Biochemist: The target is the fungal Hsp70 nucleotide exchange factor FES1: MDANMNNLLKWGIQNSSGTANSTTDNNASSGAAAPARGLDPQALAALLGGPSDADLMKEAMAALHSDEVDLDNKLTAFDNFEQLIETIDNANNMENLGLWTPLLELLKHDEKEMRKMAAWCVGTAVQNNEKAQDKLLVFNAIPTLVGMSTTDPDEAVRRKAVYALSSAVRNYQPSMDEFVKHLPEGEGYPRGEKVDAGDMDTIDGIMNKLRARQVESA

The starting design is a 65-residue minibinder: SEAAERARQAKRAAHHRARLARLRARYGLPPSDDEPFSSDGEYTEEDDDAYNEVLLELQYRYGPR

Predicted starting complex, target first:
Amino acid sequence: MDANMNNLLKWGIQNSSGTANSTTDNNASSGAAAPARGLDPQALAALLGGPSDADLMKEAMAALHSDEVDLDNKLTAFDNFEQLIETIDNANNMENLGLWTPLLELLKHDEKEMRKMAAWCVGTAVQNNEKAQDKLLVFNAIPTLVGMSTTDPDEAVRRKAVYALSSAVRNYQPSMDEFVKHLPEGEGYPRGEKVDAGDMDTIDGIMNKLRARQVESA
Amino acid sequence: SEAAERARQAKRAAHHRARLARLRARYGLPPSDDEPFSSDGEYTEEDDDAYNEVLLELQYRYGPR
């Protein structure tokens, strides 16, 4: 039993209402020092001697890579990690914490549930977040995500890869340009064409086509 | 295990509904009881996908730029 995982679960239970209250999907970055009022649940938890969100993110990632943690507990840690990075500040802190590489490695995990959650976390981290979208592109993840969306044997993995791509390209032209380069040849995809990253109707059409794509189950 | 999976899915469903409700309130939108995913029984993988699509739609349509 990993003591860090137990602490993460206990902290999550004890502070779930606070964490849920502090999850703001479009919260503008407050990157300044902690507010004087202490309304930030992360700052409050640190004051009370509990783990910070950064601590929880690192502990979750360590659990995901541990041979000592079984799959059910890994998937619980992954859900917790996904909820933590819903906050723009936490998503942007992934770079400083060195968490991008270990997350992206999990996109190629042998277990389909781990690949699914890795793609989901990528989508959550970059959604409506230009800084995180920049980092995903720098790590060259777009080709991997396109390959997952078209060829992964598991349908749920393919669908989460589509979500990650949808999140990565909207309003972010550099990743949109990279995405279209890797679309399947034929089948009506605009492979290699210029698609405006702000054209939500066109992007919706591409993503819907990817989701409807038939991949024969083995 | 299947029991662990169902527990994670139930927690996730509650979290997703709460998050969408908060976003709608933040953007001045009416509450919705017609979300594209089921609330009347089994929460499934397809419901997670539907949640993600609604989430992205709300953010790129109404979110700050």

Where does it sit?

Structural biologist: On a mostly helical surface. Binder helix 1 meets the target's acidic Asp72, Asp79 and Glu86, helix 2 meets its Lys116, Gln127, Lys160 and Tyr163, and both touch its Trp120. Every structure and effect here is a computer prediction, not a measurement.

Biochemist: What do Arg8→Asn, Pro64→Ser and Arg65→Glu do to the binder?

Structural biologist: Predicted affinity falls sharply against the parent sequence, meaning the best design so far. In helix 1, Arg8 forms a salt bridge and backbone hydrogen bond with target Asp72 and lies against Leu75 and Thr76. Short, neutral asparagine keeps none of this, and the binder shifts. The two tail residues hardly engage the target, so losing Arg8 is the likeliest cause.

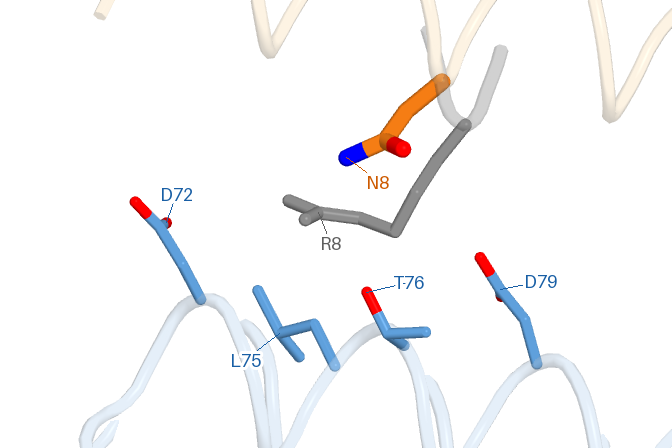
Arg8→Asn near target Asp72, Leu75, Thr76 and Asp79, with the old side chain gray, the new orange and the target blue. Throughout, dashed lines are the polar contacts of just the one model drawn; the text counts only contacts that most of the models share.

Biochemist: And Ala4→Ile, Glu53→Thr and Leu56→Gln?

Structural biologist: That is a far poorer predicted binder. In the parent sequence, Ala4 touches target Asp72, Glu53 pairs with target Arg211, and Leu56 rests on target Tyr163 and Ser167. The variant cannot be placed reliably, so its contacts are unknown.

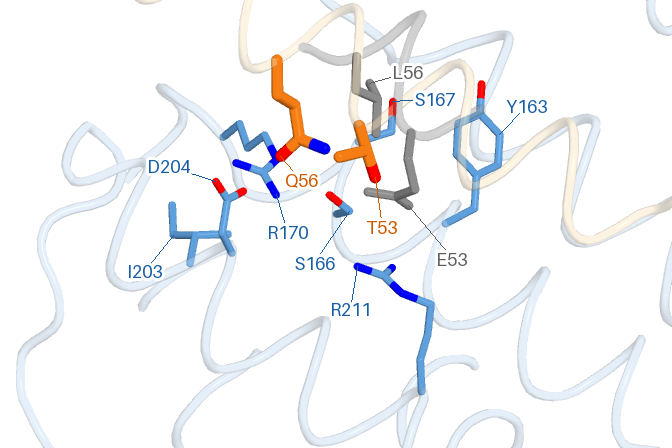
Leu56→Gln and Glu53→Thr, overlaid on the parent pose near target Tyr163, Ser167 and Arg211.

Biochemist: What about Arg8→Tyr, Lys11→Arg and Asp48→Tyr?

Structural biologist: The predicted effect is strongly negative. The binder docks differently, with Tyr8 only grazing target Asp72 and Leu75. Arg11 loses lysine's faint contacts, and Tyr48 loses aspartate's contact with target Trp120. The missing charge at position 8 may again matter.

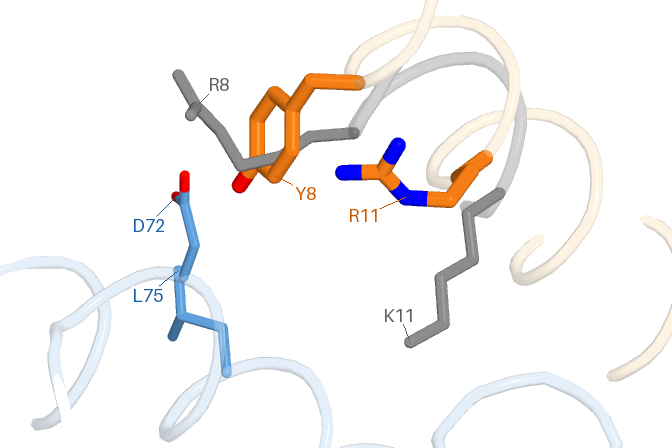
Arg8→Tyr and Lys11→Arg near target Asp72 and Leu75, with the old binder overlaid on the new pose.

Biochemist: Arg8→Met with Asp48→Tyr and Arg65→Asp?

Structural biologist: This scores far below the parent sequence, with no dependable placement. Methionine cannot reproduce the salt bridge to target Asp72, though the other substitutions could contribute.

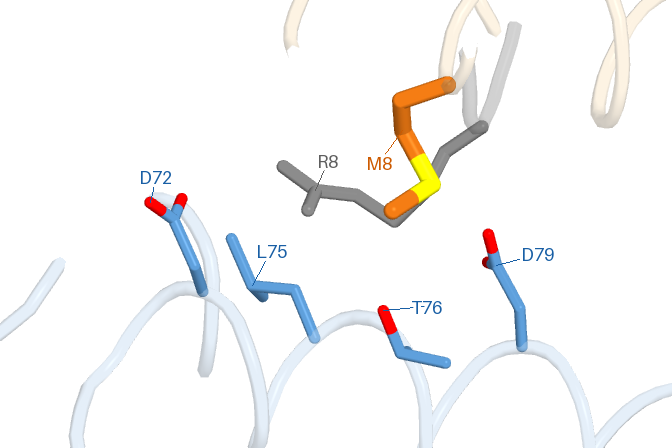
Arg8→Met, overlaid on the parent pose near target Asp72, Leu75 and Thr76.

Biochemist: How does His15→Trp fare alone?

Structural biologist: Predicted affinity is about unchanged. Like histidine, tryptophan at this helix 1 position lies against target Gln83 and Glu86 and hydrogen-bonds to the latter, so either ring seems adequate. His15 stays.

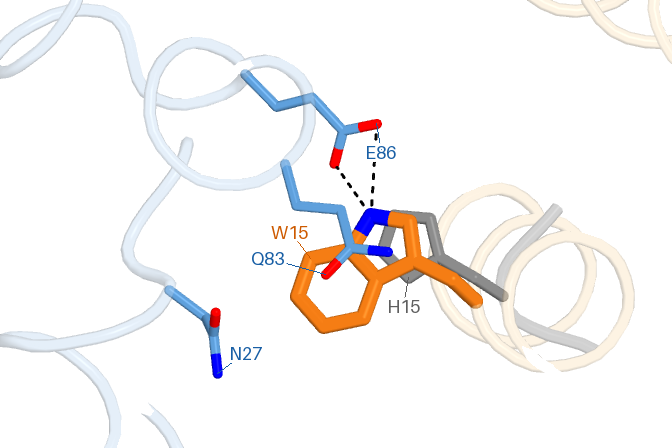
His15→Trp beside target Gln83 and Glu86.

Biochemist: And His15→Arg, Leu23→Tyr and Asn52→Lys?

Structural biologist: They are predicted to impair binding severely. The binder shifts, Arg15 trades target Glu86 for Asp79 and Glu82, and position 23 remains out of contact. In helix 2, Lys52 still touches target Trp120 and Tyr163, but loses asparagine's hydrogen bond to Trp120 and approaches target Lys160. Repulsion there plausibly contributes.

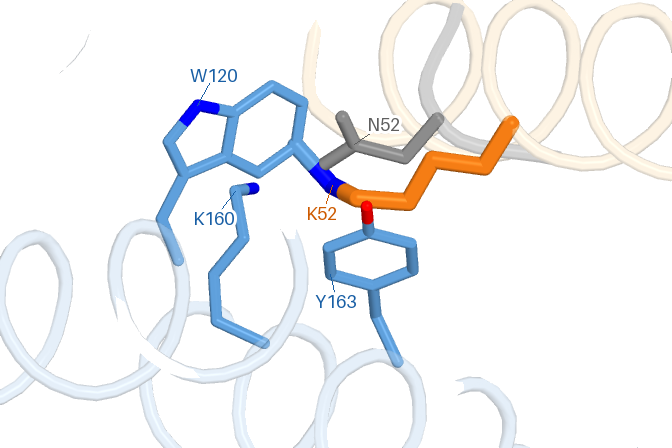
Asn52→Lys among target Trp120, Lys160 and Tyr163.

Biochemist: What follows from Arg12→Lys, Leu55→Tyr and Arg65→Lys?

Structural biologist: Predicted affinity falls steeply. Arg12 in helix 1 pairs with target Asp79 and leans on Trp120. Lysine loses both and sits near the target's positive Lys116, suggesting that arginine's reach and flat end matter beyond charge. Tyr55 also has less contact with target Gln127 than leucine, and Lys65 merely brushes target Asn128.

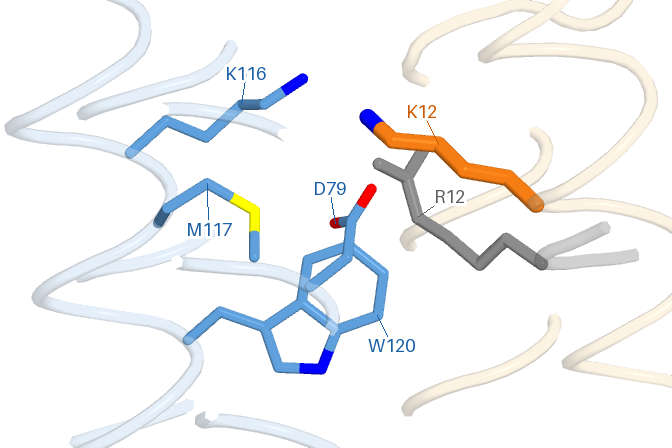
Arg12→Lys near target Asp79, Lys116 and Trp120.

Biochemist: His15→Leu, Arg26→Leu and Asp49→Tyr?

Structural biologist: The predicted effect is negative. In a different docking arrangement, Tyr49 spreads over target Trp120, Arg159, Lys160 and Tyr163 but gives up aspartate's salt bridge to Lys160. Leu15 moves to target Asp79, losing the hydrogen bond to Glu86, while position 26 stays clear. Added packing apparently fails to replace the polar pairings.

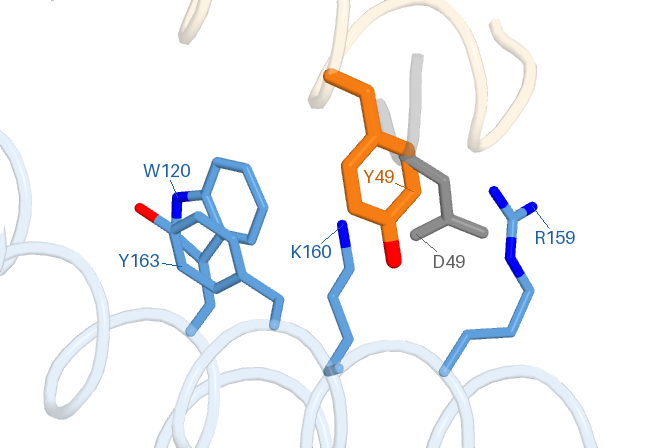
Asp49→Tyr beside target Trp120, Arg159, Lys160 and Tyr163.

Biochemist: What does Pro64→Ser do by itself?

Structural biologist: It scores about level with the parent sequence and is not kept. Either tail residue only skims target Asn128, which strengthens the suspicion about Arg8 in the first step.

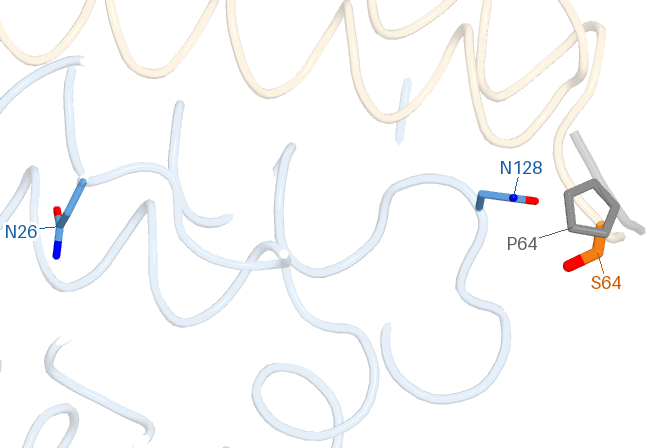
Pro64→Ser near target Asn26 and Asn128.

Biochemist: And Arg26→Glu?

Structural biologist: The predicted effect is neutral, so Arg26 stays. The binder shifts, but neither side chain at this helix 1 position holds a target contact, probably explaining why reversing the charge is tolerated.

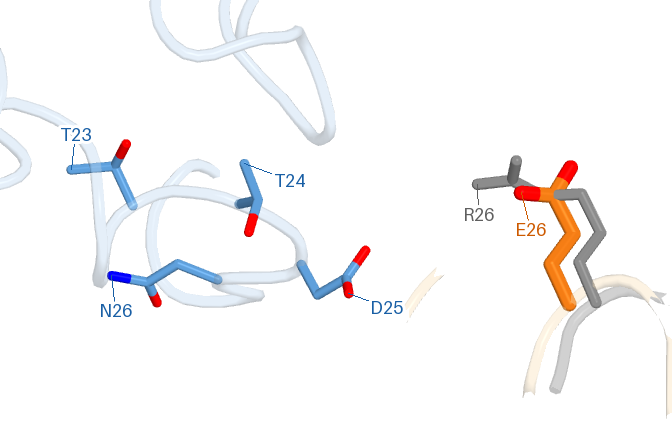
Arg26→Glu with target Thr23, Thr24, Asp25 and Asn26.

Biochemist: What about Asn52→Leu?

Structural biologist: Predicted affinity rises, and this becomes the parent sequence. Leucine gives up the hydrogen bond to target Trp120 but nestles against Trp120, Tyr163 and now Lys160. Two aromatic rings and lysine's hydrocarbon stem seem to suit a nonpolar partner.

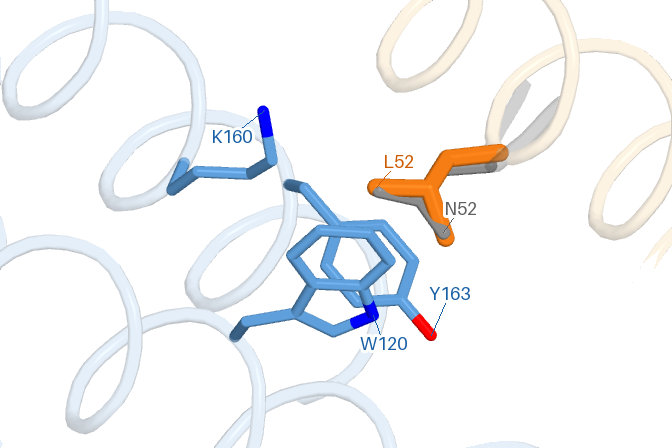
Asn52→Leu among target Trp120, Lys160 and Tyr163.

Biochemist: Then Ser1→Ala, Glu45→Asp and Leu52→Phe?

Structural biologist: That is a poorer predicted binder. Phe52 touches the same three residues as leucine, but binder Asp49 loses its salt bridge to target Lys160, and binder Leu56 leaves target Tyr163. Asp45 keeps the pairing with target Lys116 and adds Lys160 and Ala156, while position 1 remains marginal. The larger ring may disturb its neighbours, though this step does not isolate it.

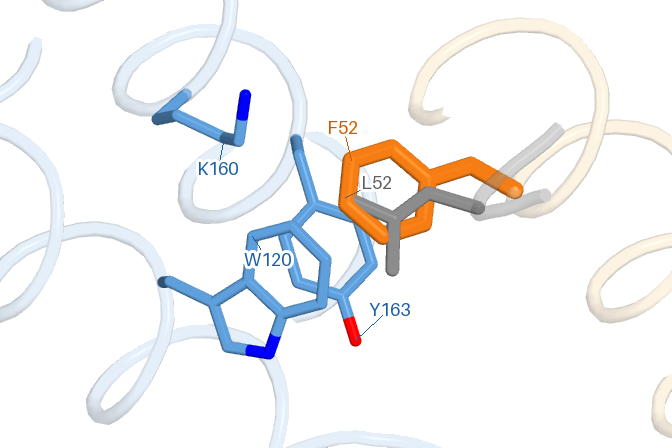
Leu52→Phe among target Trp120, Lys160 and Tyr163.

Biochemist: How about Arg65→Gln?

Structural biologist: Predicted affinity holds roughly steady. The tail loses its contact with target Asn128, which therefore seems dispensable. Arg65 is retained.

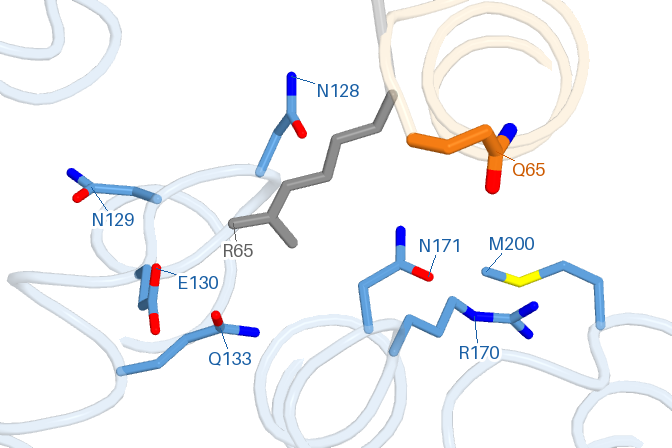
Arg65→Gln near target Asn128, Arg170 and Asn171.

Biochemist: Arg12→Lys, Tyr51→Asp and Arg65→Tyr?

Structural biologist: The variant scores far below the parent sequence and has no trustworthy placement. It replaces Arg12, the partner of target Asp79 and Trp120, along with Tyr51, which brushes target Glu86 and Trp120, and the tail arginine. Both steps containing Lys12 fare badly, though neither tests it alone.

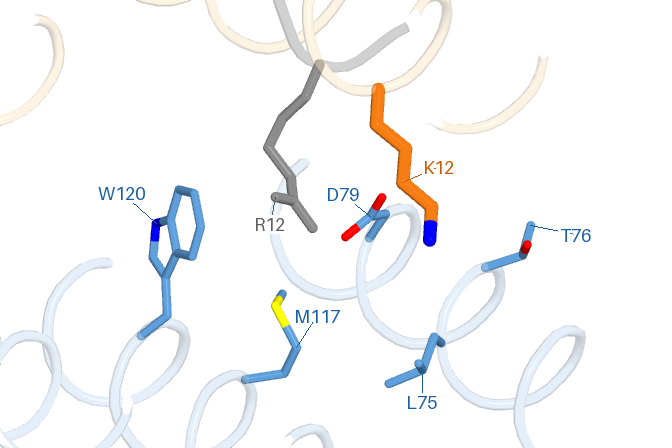
Arg12→Lys, overlaid on the parent pose near target Asp79, Met117 and Trp120.

Biochemist: What do Asp48→Gln, Leu56→Thr and Gln59→Arg do?

Structural biologist: Together they are predicted to improve binding, and all three helix 2 substitutions carry forward. Gln48 stays on target Trp120. Where Leu56 touches target Gln127 and Tyr163, threonine hydrogen-bonds to Gln127 and touches Arg170. Position 59 moves from target Asn128 to another hydrogen bond with Gln127. This polar patch may favor such partners, but the credit cannot be divided.

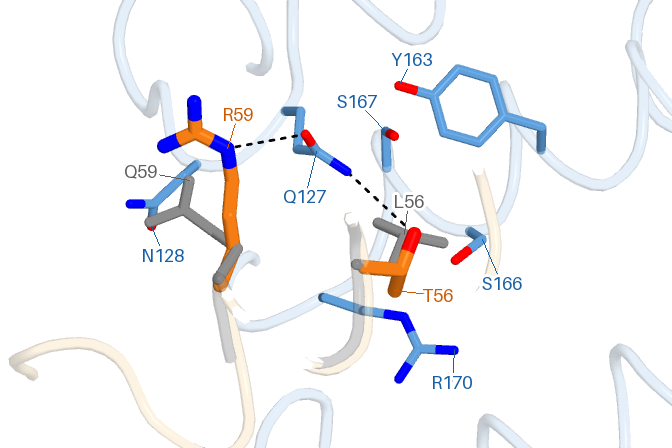
Leu56→Thr and Gln59→Arg near target Gln127, Asn128, Tyr163 and Arg170.

Biochemist: And Ser38→Pro, Glu45→Asp and Val54→Ile?

Structural biologist: The predicted effect is positive, and all are kept. In helix 2, the shorter Asp45 retains the salt bridge to target Lys116 and loses that to Lys160, but touches Ala156 and escapes the like charge of Glu113. Loop position 38 and helical position 54 have no stable target contact before or after, so contacts cannot explain any contribution from them. Asp45 also appears in an earlier, poorer variant, leaving its own role uncertain.

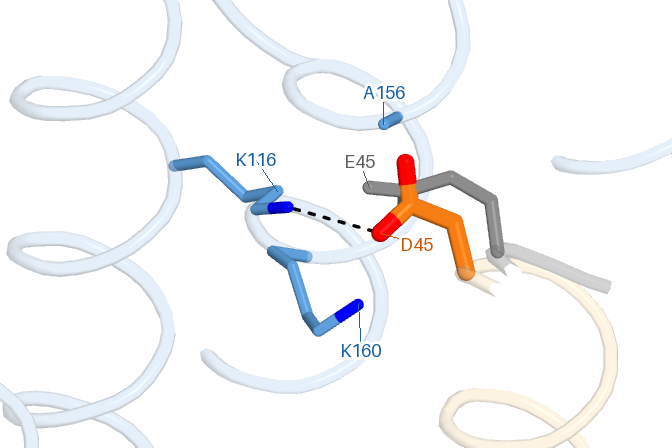
Glu45→Asp near target Lys116, Ala156 and Lys160.

Biochemist: Which design is best overall?

Structural biologist: That one, a far better predicted binder than the start, with a confidently modelled interface. It carries Ser38→Pro, Glu45→Asp, Asp48→Gln, Asn52→Leu, Val54→Ile, Leu56→Thr and Gln59→Arg.

Its sequence is: SEAAERARQAKRAAHHRARLARLRARYGLPPSDDEPFPSDGEYTDEDQDAYLEILTELRYRYGPR

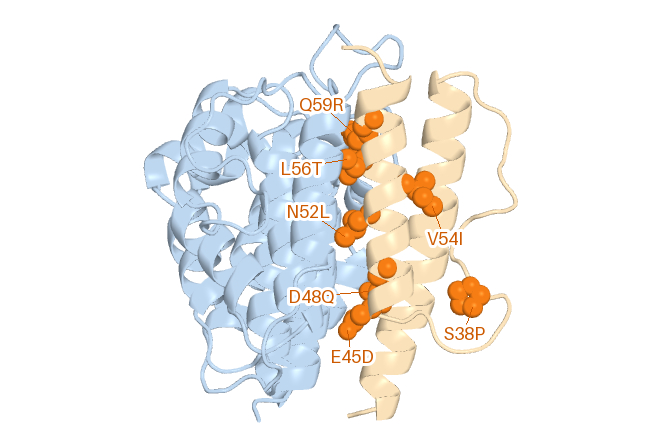
The final complex, with the target pale blue, the binder pale orange and side chains that differ from the start as orange spheres.

Biochemist: So what does this target want from a binder?

Structural biologist: On helix 1, the predictions favor arginines at 8 and 12, facing target Asp72 and Asp79, and accept histidine or tryptophan at 15. On helix 2, they favor leucine at 52 against target Trp120, Lys160 and Tyr163, the only gain traced to a single substitution. Grouped substitutions also support acids at 45 and 49 for target Lys116 and Lys160, and polar side chains at 56 and 59 beside target Gln127. Binder positions 26, 64 and 65 look tolerant. The apparent things to avoid, all seen only in combinations, are replacing Arg8 or Arg12, putting lysine or phenylalanine at 52, and putting tyrosine at 48 or 49.